The target is a bacterial lipocalin-like domain-containing protein: MHRLSLIRLAAAATLLLAAATSSAEQKPNKVAGTWNLIAATVENDGVTSYPYGPEPRGRLVFTPDLYFVEFLHDPRIPRFQSNQRGGGTDAENRAVMAGSLALYGRYTVDAQGDFSGNTVEGSSFPNWTGDVRTTRELRMEVEGERMIESFQRPGGAKVRLVFQRAR

The starting design is a 76-residue minibinder: SLDDEIFLRLMKAAAKRGREGDDESVKQVLAQLAVQAPRMGPEGFESMVESLSDEERDRAERNLDRVERLAERLAQ

The two are predicted to dock like this:
Amino acid sequence: MHRLSLIRLAAAATLLLAAATSSAEQKPNKVAGTWNLIAATVENDGVTSYPYGPEPRGRLVFTPDLYFVEFLHDPRIPRFQSNQRGGGTDAENRAVMAGSLALYGRYTVDAQGDFSGNTVEGSSFPNWTGDVRTTRELRMEVEGERMIESFQRPGGAKVRLVFQRAR
Amino acid sequence: SLDDEIFLRLMKAAAKRGREGDDESVKQVLAQLAVQAPRMGPEGFESMVESLSDEERDRAERNLDRVERLAERLAQ
């Protein structure tokens, strides 16, 4: 009985998925394209910090076939002394880890073409690999040639990223 | 495989948000399941079923009507 109930749930989810997939193919997609990071802040208890420095750089790509890739960094992080990729000092490795983030996965849009969530398939911060986000956790809102990515960390810190559509 | 693990996390996320009564969140997770379903093989489905607790299975059954109603809204 429980296996049959799960099969019925999976079948219902499959029918829902087929209907949603057909609708997505016919809908606008407001986030599709290439976006360049121009600002990044964290606000916590009225205090603003800059996780990727004062002039952050990065790229967020949303593909028409519903994949995303995001890479963000502080471009002022110093070069390593060693030219060997595994040859960084502890301080150099910490600076790169703290000031860089890469993740990728798949996303959805709703009937209006607005971002409606994503699943992280891989992340340079391993704790995010496998995370499922909806607009409850993560918003990506397009306003003209700008897009605002926003979410809260555990504990309430508010992350805000501003992107400009690439030309 | 990683694809099977991701599908399982999505199924668990749907069940959890259904338990919380958050219909919009459930709808968004189900839309993400639509994106992932073509990548899941028969072994992935069997693994997902085997990994569910009895409580998770019971909860999934109770949420079936909610999933069907959300499907009708998505089809509009």
């Amino acid at each position: 009985m429980h296996r049959l109930s799960l099969i019925r749930l999976a079948a219902a989810a499959t029918l829902l998925l087929a209907a949603a997939t057909s609708s997505a193919e016919q809908k606008p997609n407001k986030v599709a394209g290439t976006w360049n990071l121009i600002a990044a802040t964290v606000e916590n208890d009225g205090v603003t910090s800059y996780p990727y420095g004062p002039e952050p750089r990065g790229r967020l790509v949303f593909t028409p076939d519903l994949y995303f890739v995001e890479f963000l960094h502080d471009p002022r992080i110093p070069r390593f002394q060693s030219n060997q990729r595994g040859g960084g000092t502890d301080a150099e490795n910490r600076a790169v880890m703290a000031g860089s983030l890469a993740l990728y996965g798949r996303y959805t849009v709703d009937a209006q073409g607005d971002f409606s969530g994503n699943t992280v398939e891989g992340s340079s911060f391993p704790n995010w690999t496998g995370d499922v986000r909806t607009t409850r956790e993560l918003r990506m809102e397009v306003e003209g040639e700008r897009m605002i990515e926003s979410f809260q960390r555990p504990g309430g810190a508010k992350v805000r990223l501003v992107f400009q559509r690439a030309r | 495989s990683l694809d099977d693990e991701i599908f399982l996390r999505l199924m668990k996320a749907a069940a959890k948000r259904g338990r919380e009564g958050d219909d919009e969140s459930v709808k968004q997770v189900l839309a993400q399941l639509a994106v992932q379903a073509p990548r899941m093989g028969p072994e992935g489905f069997e693994s997902m079923v085997e990994s569910l607790s009895d409580e998770e299975r019971d909860r999934a059954e109770r949420n079936l009507d909610r999933v069907e109603r959300l499907a009708e809204r998505l089809a509009q």

The site has two parts: the target's largely hydrophobic N-terminal helix, and a patch of strands and loop that includes R106, T119 and V132 through E137. The binder meets it mainly with the first two of its four helices. All structures and binding outcomes here come from computer prediction, not measurement.

## Variant 1: A34 and E61

As far as predicted binding goes, A34->L with E61->D is neutral. On helix 2, leucine extends alanine's contact with target L17 to A13 and T14, while position 61 stays off the target. The pose shifts to no clear benefit, and neither swap is kept.

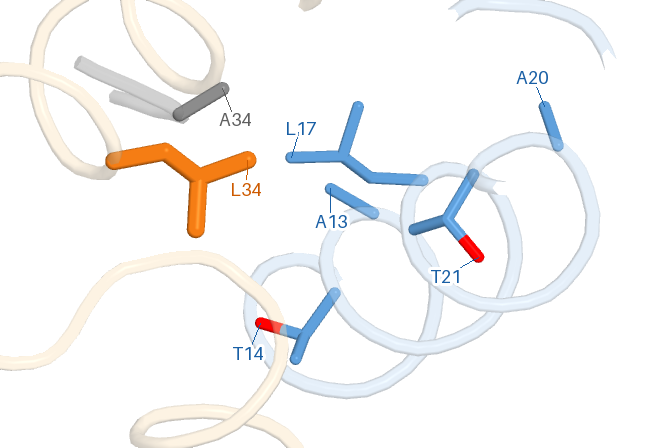
A34->L near target A13, T14 and L17, with the old side chain gray, the new one orange and target residues blue. In every panel, a dashed line is a polar contact in that particular model; only those that persist from model to model count as bonds in the text.

## Variant 2: L30, E68 and E72

Carrying L30->M, E68->I and E72->R, the binder is predicted to bind better than its parent. M30 rests against target L17, which leucine only grazed. On helix 4, I68 brushes target L9 and A13, plausibly suiting that greasy surface better than glutamate, while R72 makes no lasting contact. The pose shifts, and binder D3 pairs with target R106. The three swaps share the credit, and this becomes the parent sequence.

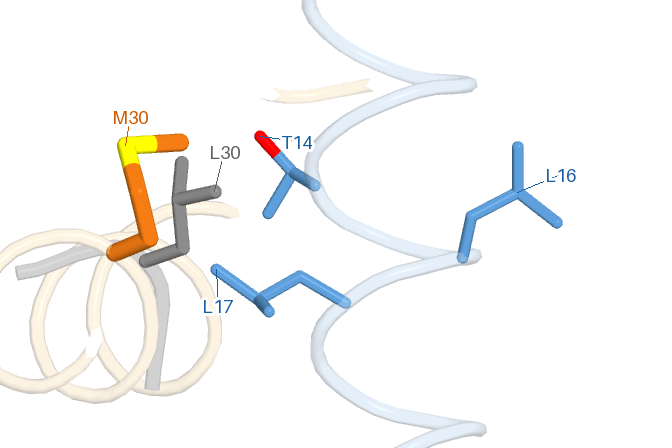
L30->M beside target T14, L16 and L17.

## Variant 3: Q36 and R59

Following Q36->L and R59->E, the binder is expected to hold the target more tightly. Leucine gives up glutamine's hydrogen bond to target R106, and position 59 stays off the target. Binder R39 gains a hydrogen bond to the backbone of target D65, but the contacts offer no clear explanation. Both swaps are kept.

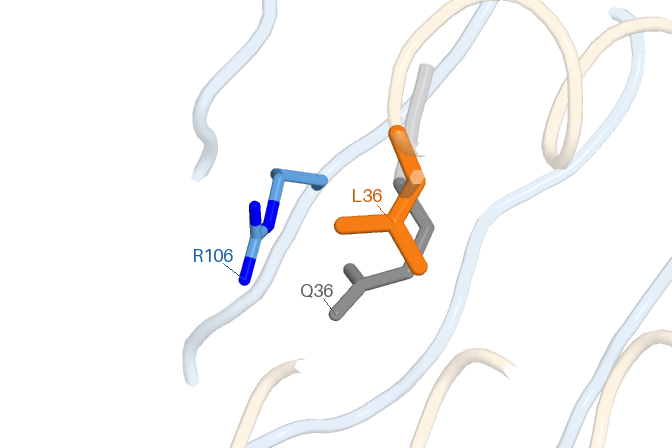
Q36->L beside target R106.

## Variant 4: Q28, Q32 and F45

With Q28->V, Q32->M and F45->Y, predicted affinity falls sharply, and no reliable pose emerges. In the parent, Q28 hydrogen-bonds to target T135, Q32 to T119 and the R133 backbone, and F45 lies against target I7 and A11. Valine and methionine cannot replace those amide bonds, a likely cost, though the tyrosine may also matter.

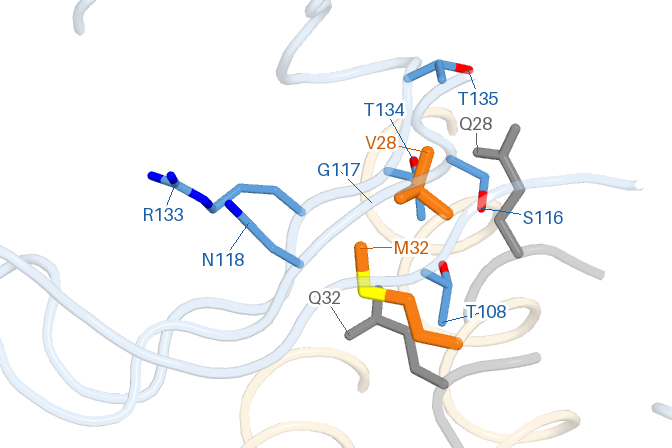
Q28->V and Q32->M laid onto the parent's pose, near target T108, N118, R133 and T135.

## Variant 5: S25

The S25->Q variant, set against the parent sequence, is a weaker binder in the prediction. Serine on helix 2 sits against target T134, whereas glutamine hydrogen-bonds to T134 and T135 and touches R136. Those additions don't explain the loss, though binder R57 also ends up near the like-charged target R3. Serine stays.

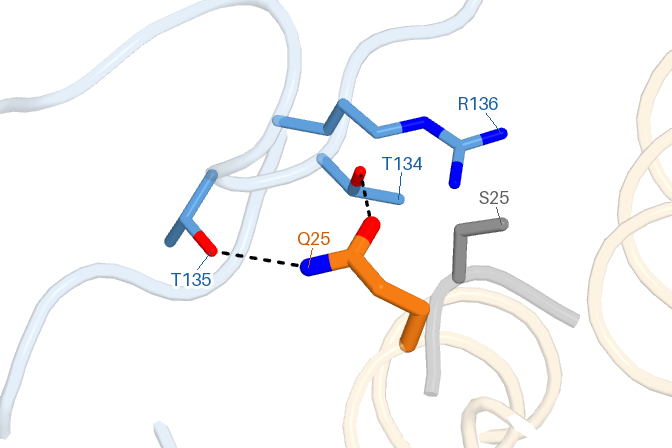
S25->Q beside target T134, T135 and R136.

## Variant 6: M11

For predicted binding, M11->L is beneficial. Methionine on helix 1 only skims target A10, and leucine has no lasting contact, so the effect is probably indirect. The pose shifts: binder V29 meets target V132, L33 meets target L16, and E61 forms a salt bridge with target R8. L11 joins the parent sequence.

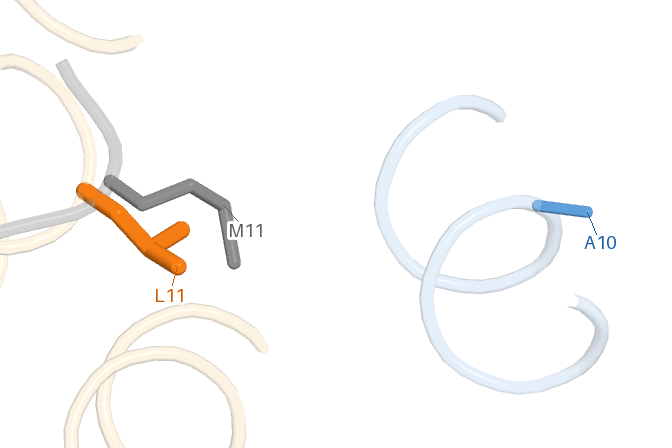
M11->L near target A10.

## Variant 7: D3, P42 and R57

Carrying D3->E, P42->G and R57->L, the binder is predicted to bind far worse than its parent. E3 keeps the salt bridge to target R106, G42 loses proline's faint touch on target L6, and L57 settles against target R3 and I7. The pose moves, undoing the V29, L33 and E61 contacts just gained. Glycine might loosen helix 3, but no swap is isolated.

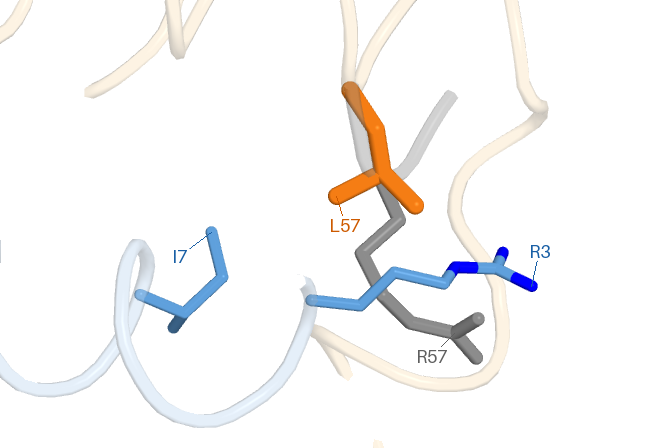
R57->L near target R3 and I7, with the old binder laid onto the new pose.

## Variant 8: R17

Following R17->Q, the binder is expected to grip much less tightly. From helix 1, arginine hydrogen-bonds to target T134 and the V132 backbone, lies along R136 and forms a salt bridge with E137. Glutamine merely brushes E137. Arginine's reach and charge appear to be worth far more than any repulsion from target R136.

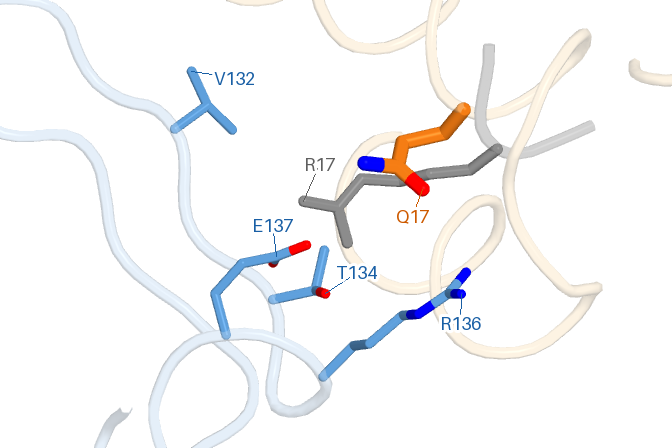
R17->Q among target V132, T134, R136 and E137.

## Variant 9: L10

With L10->F, computed affinity drops steeply. Leucine rests on target V132, and phenylalanine touches T119 as well. The ring may be too bulky here: the pose shifts, and helix 1 loses its contacts with target E121 and R106, along with the one between binder I6 and target T119.

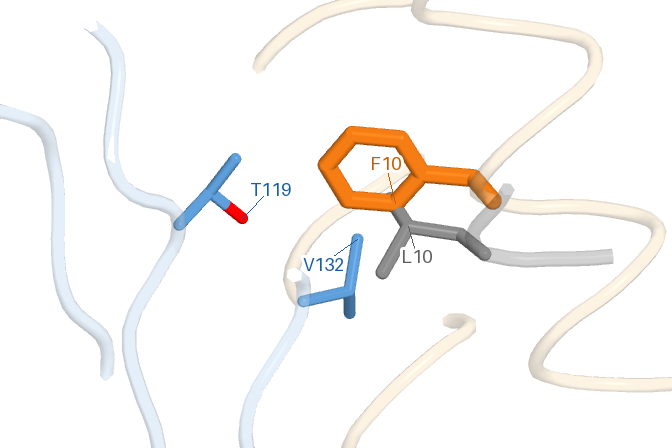
L10->F against target T119 and V132.

## Variant 10: A15 and R39

The variant with A15->V and R39->V is a much weaker predicted binder than the parent. Position 15 is off the target either way, while V39 abandons arginine's hydrogen bond and packing with target Y67. The pose shifts too. Valine favors helices less than either original residue, so either swap could be responsible.

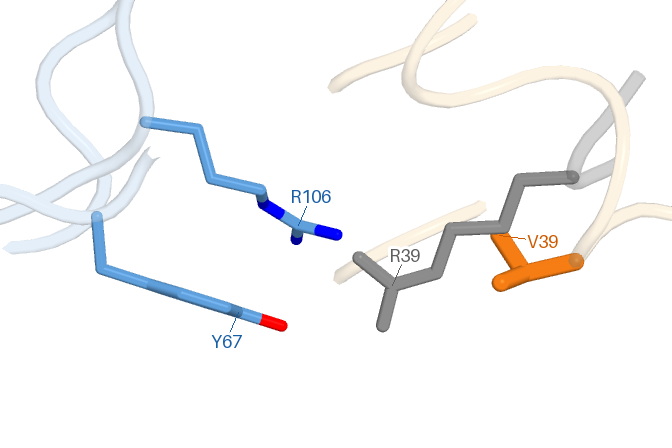
R39->V near target Y67 and R106.

## Variant 11: E5, M30 and F45

Taken together, E5->A, M30->L and F45->L are neutral for predicted binding. Position 5 stays clear of the target, L30 lies on target L16 as methionine did, and L45 has a lighter hold on target L9 than phenylalanine. Methionine thus seems dispensable at 30, but the parent sequence stays.

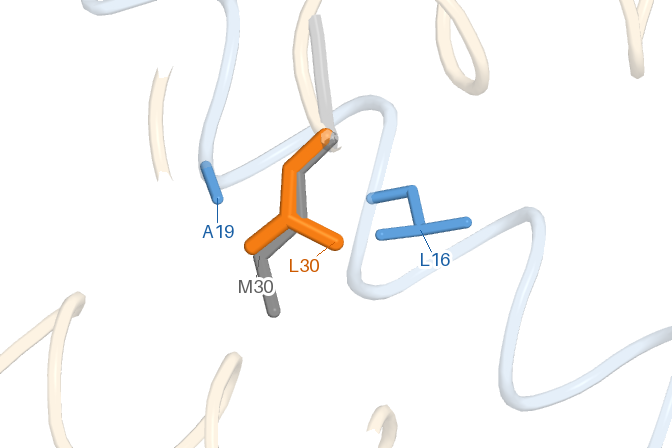
M30->L beside target L16 and A19.

## Variant 12: R39 and R66

Carrying R39->V and R66->E, the binder is modelled to bind much like its parent, which is retained. V39 again loses target Y67, and position 66 has no lasting contact. R39 therefore looks replaceable, casting suspicion on A15->V in variant 10, unless E66 compensates here.

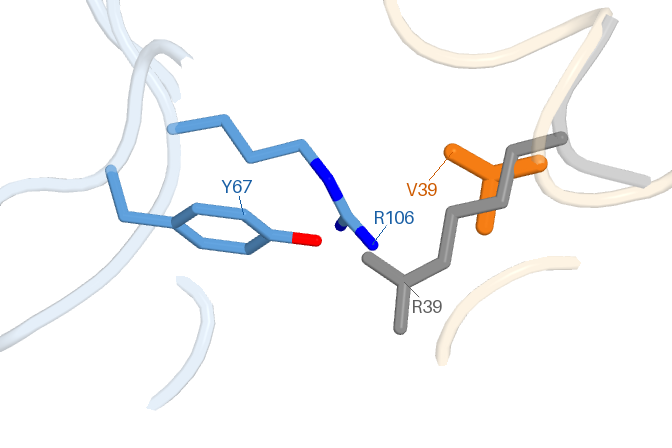
R39->V, with target Y67 and R106 drawn.

## Variant 13: A13 and L36

Following A13->E and L36->Q, the binder is predicted to bind far less tightly. Glutamate takes alanine's place against target V132, and Q36 only grazes target R106, as leucine did. The pose shifts, and binder V29 and L33 lose their contacts. A charge pressed against valine is a plausible cause, though the swap at 36 may contribute.

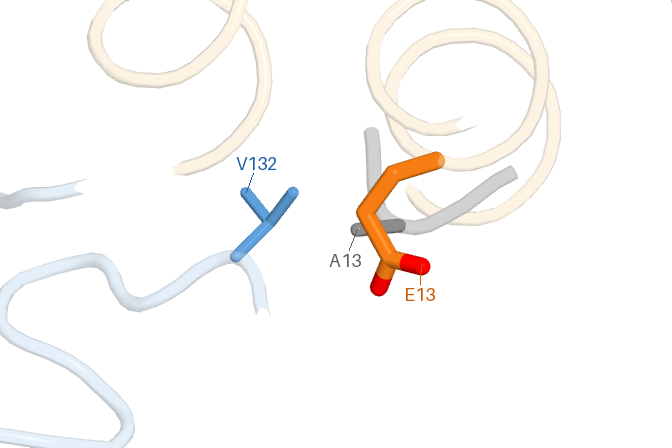
A13->E against target V132.

## Variant 14: E61

With E61->W, predicted affinity stays about where it was. Glutamate on helix 4 hydrogen-bonds to target S5 and pairs with R8. Tryptophan leans on R8 instead, while binder I68 and R72 leave target L15. The salt bridge seems optional, though the swap is not kept.

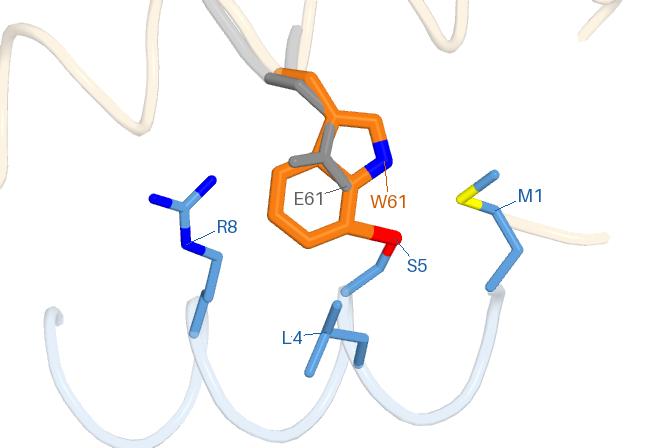
E61->W near target M1, L4, S5 and R8.

## Variant 15: L10, Q32 and R72

Set against the parent, the L10->I, Q32->A and R72->K variant is a far weaker binder by prediction. In a shifted pose, I10 touches target T119 instead of V132, and K72 loses arginine's contact with target L15. Alanine drops glutamine's hydrogen bonds to target T119 and R133. That echoes variant 4, though the blame cannot be divided.

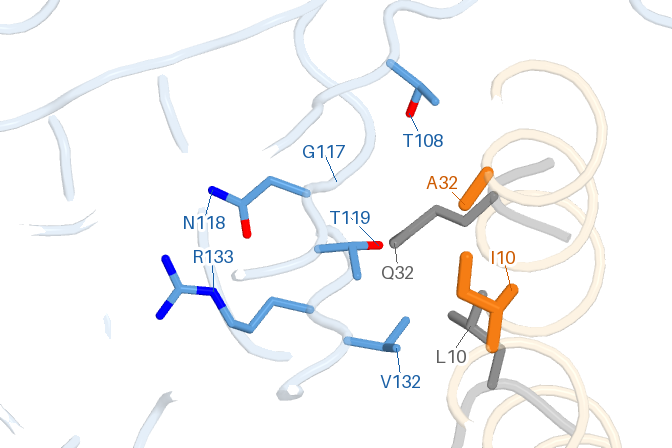
Q32->A and L10->I near target T108, T119, V132 and R133.

## Variant 16: D3, R17 and Q28

In the prediction, D3->W, R17->K and Q28->Y together are strongly detrimental, leaving no trustworthy pose. Tryptophan cannot make aspartate's salt bridge with target R106. Lysine keeps arginine's charge but lacks its branched set of hydrogen-bond donors, and tyrosine replaces the amide that bonded to target T135. Any of these could matter.

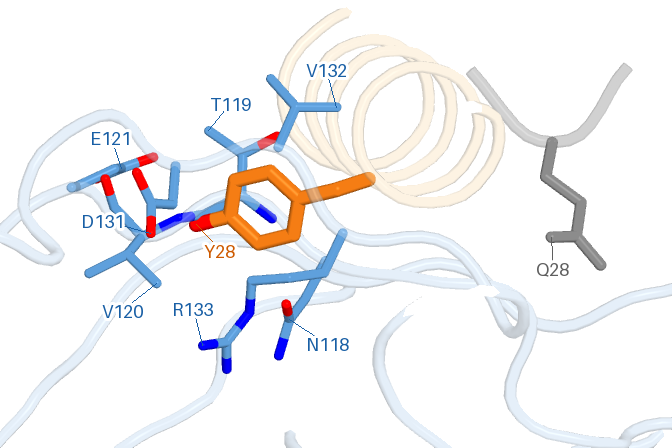
Q28->Y laid onto the parent's pose, near target N118, T119, V132 and R133.

## What this target wants

The best design is variant 6, which carries M11->L, L30->M, Q36->L, R59->E, E68->I and E72->R. It is predicted to bind far better than the start, with a confidently modelled interface.

Its sequence is: SLDDEIFLRLLKAAAKRGREGDDESVKQVMAQLAVLAPRMGPEGFESMVESLSDEERDEAERNLDRVIRLARRLAQ

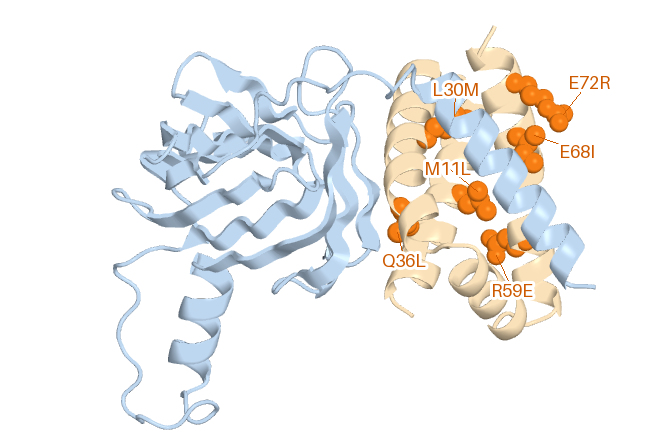
The final complex, with the target pale blue, the binder pale orange and side chains that differ from the start as orange spheres.

At the strands and loop, the predictions favor polar anchors around a snug hydrophobic contact. The clearest cases are arginine at binder position 17, reaching target T134 and E137, and leucine at 10, on V132 alongside the small A13. Glutamines at 28 and 32 bond to target T135, T119 and R133 and look important, though neither is tested alone. Binder D3 pairs with target R106, and E20 and D22 with R136.

Along the target's N-terminal helix, the favored design presents hydrophobic side chains at 30, 33, 45, 64, 67 and 68, with some latitude at 30 and 45. Leucine is preferred to methionine at 11, despite lying off the interface, while 39 and 61 appear tolerant.

The predictions argue against glutamine at 17 or 25 and an aromatic ring at 10. Less certainly, they disfavor a charge at 13, valine at 15 and losing the amides at 28 and 32. Extra contacts at one residue are no guarantee of better predicted binding, so each swap is best judged across the whole interface.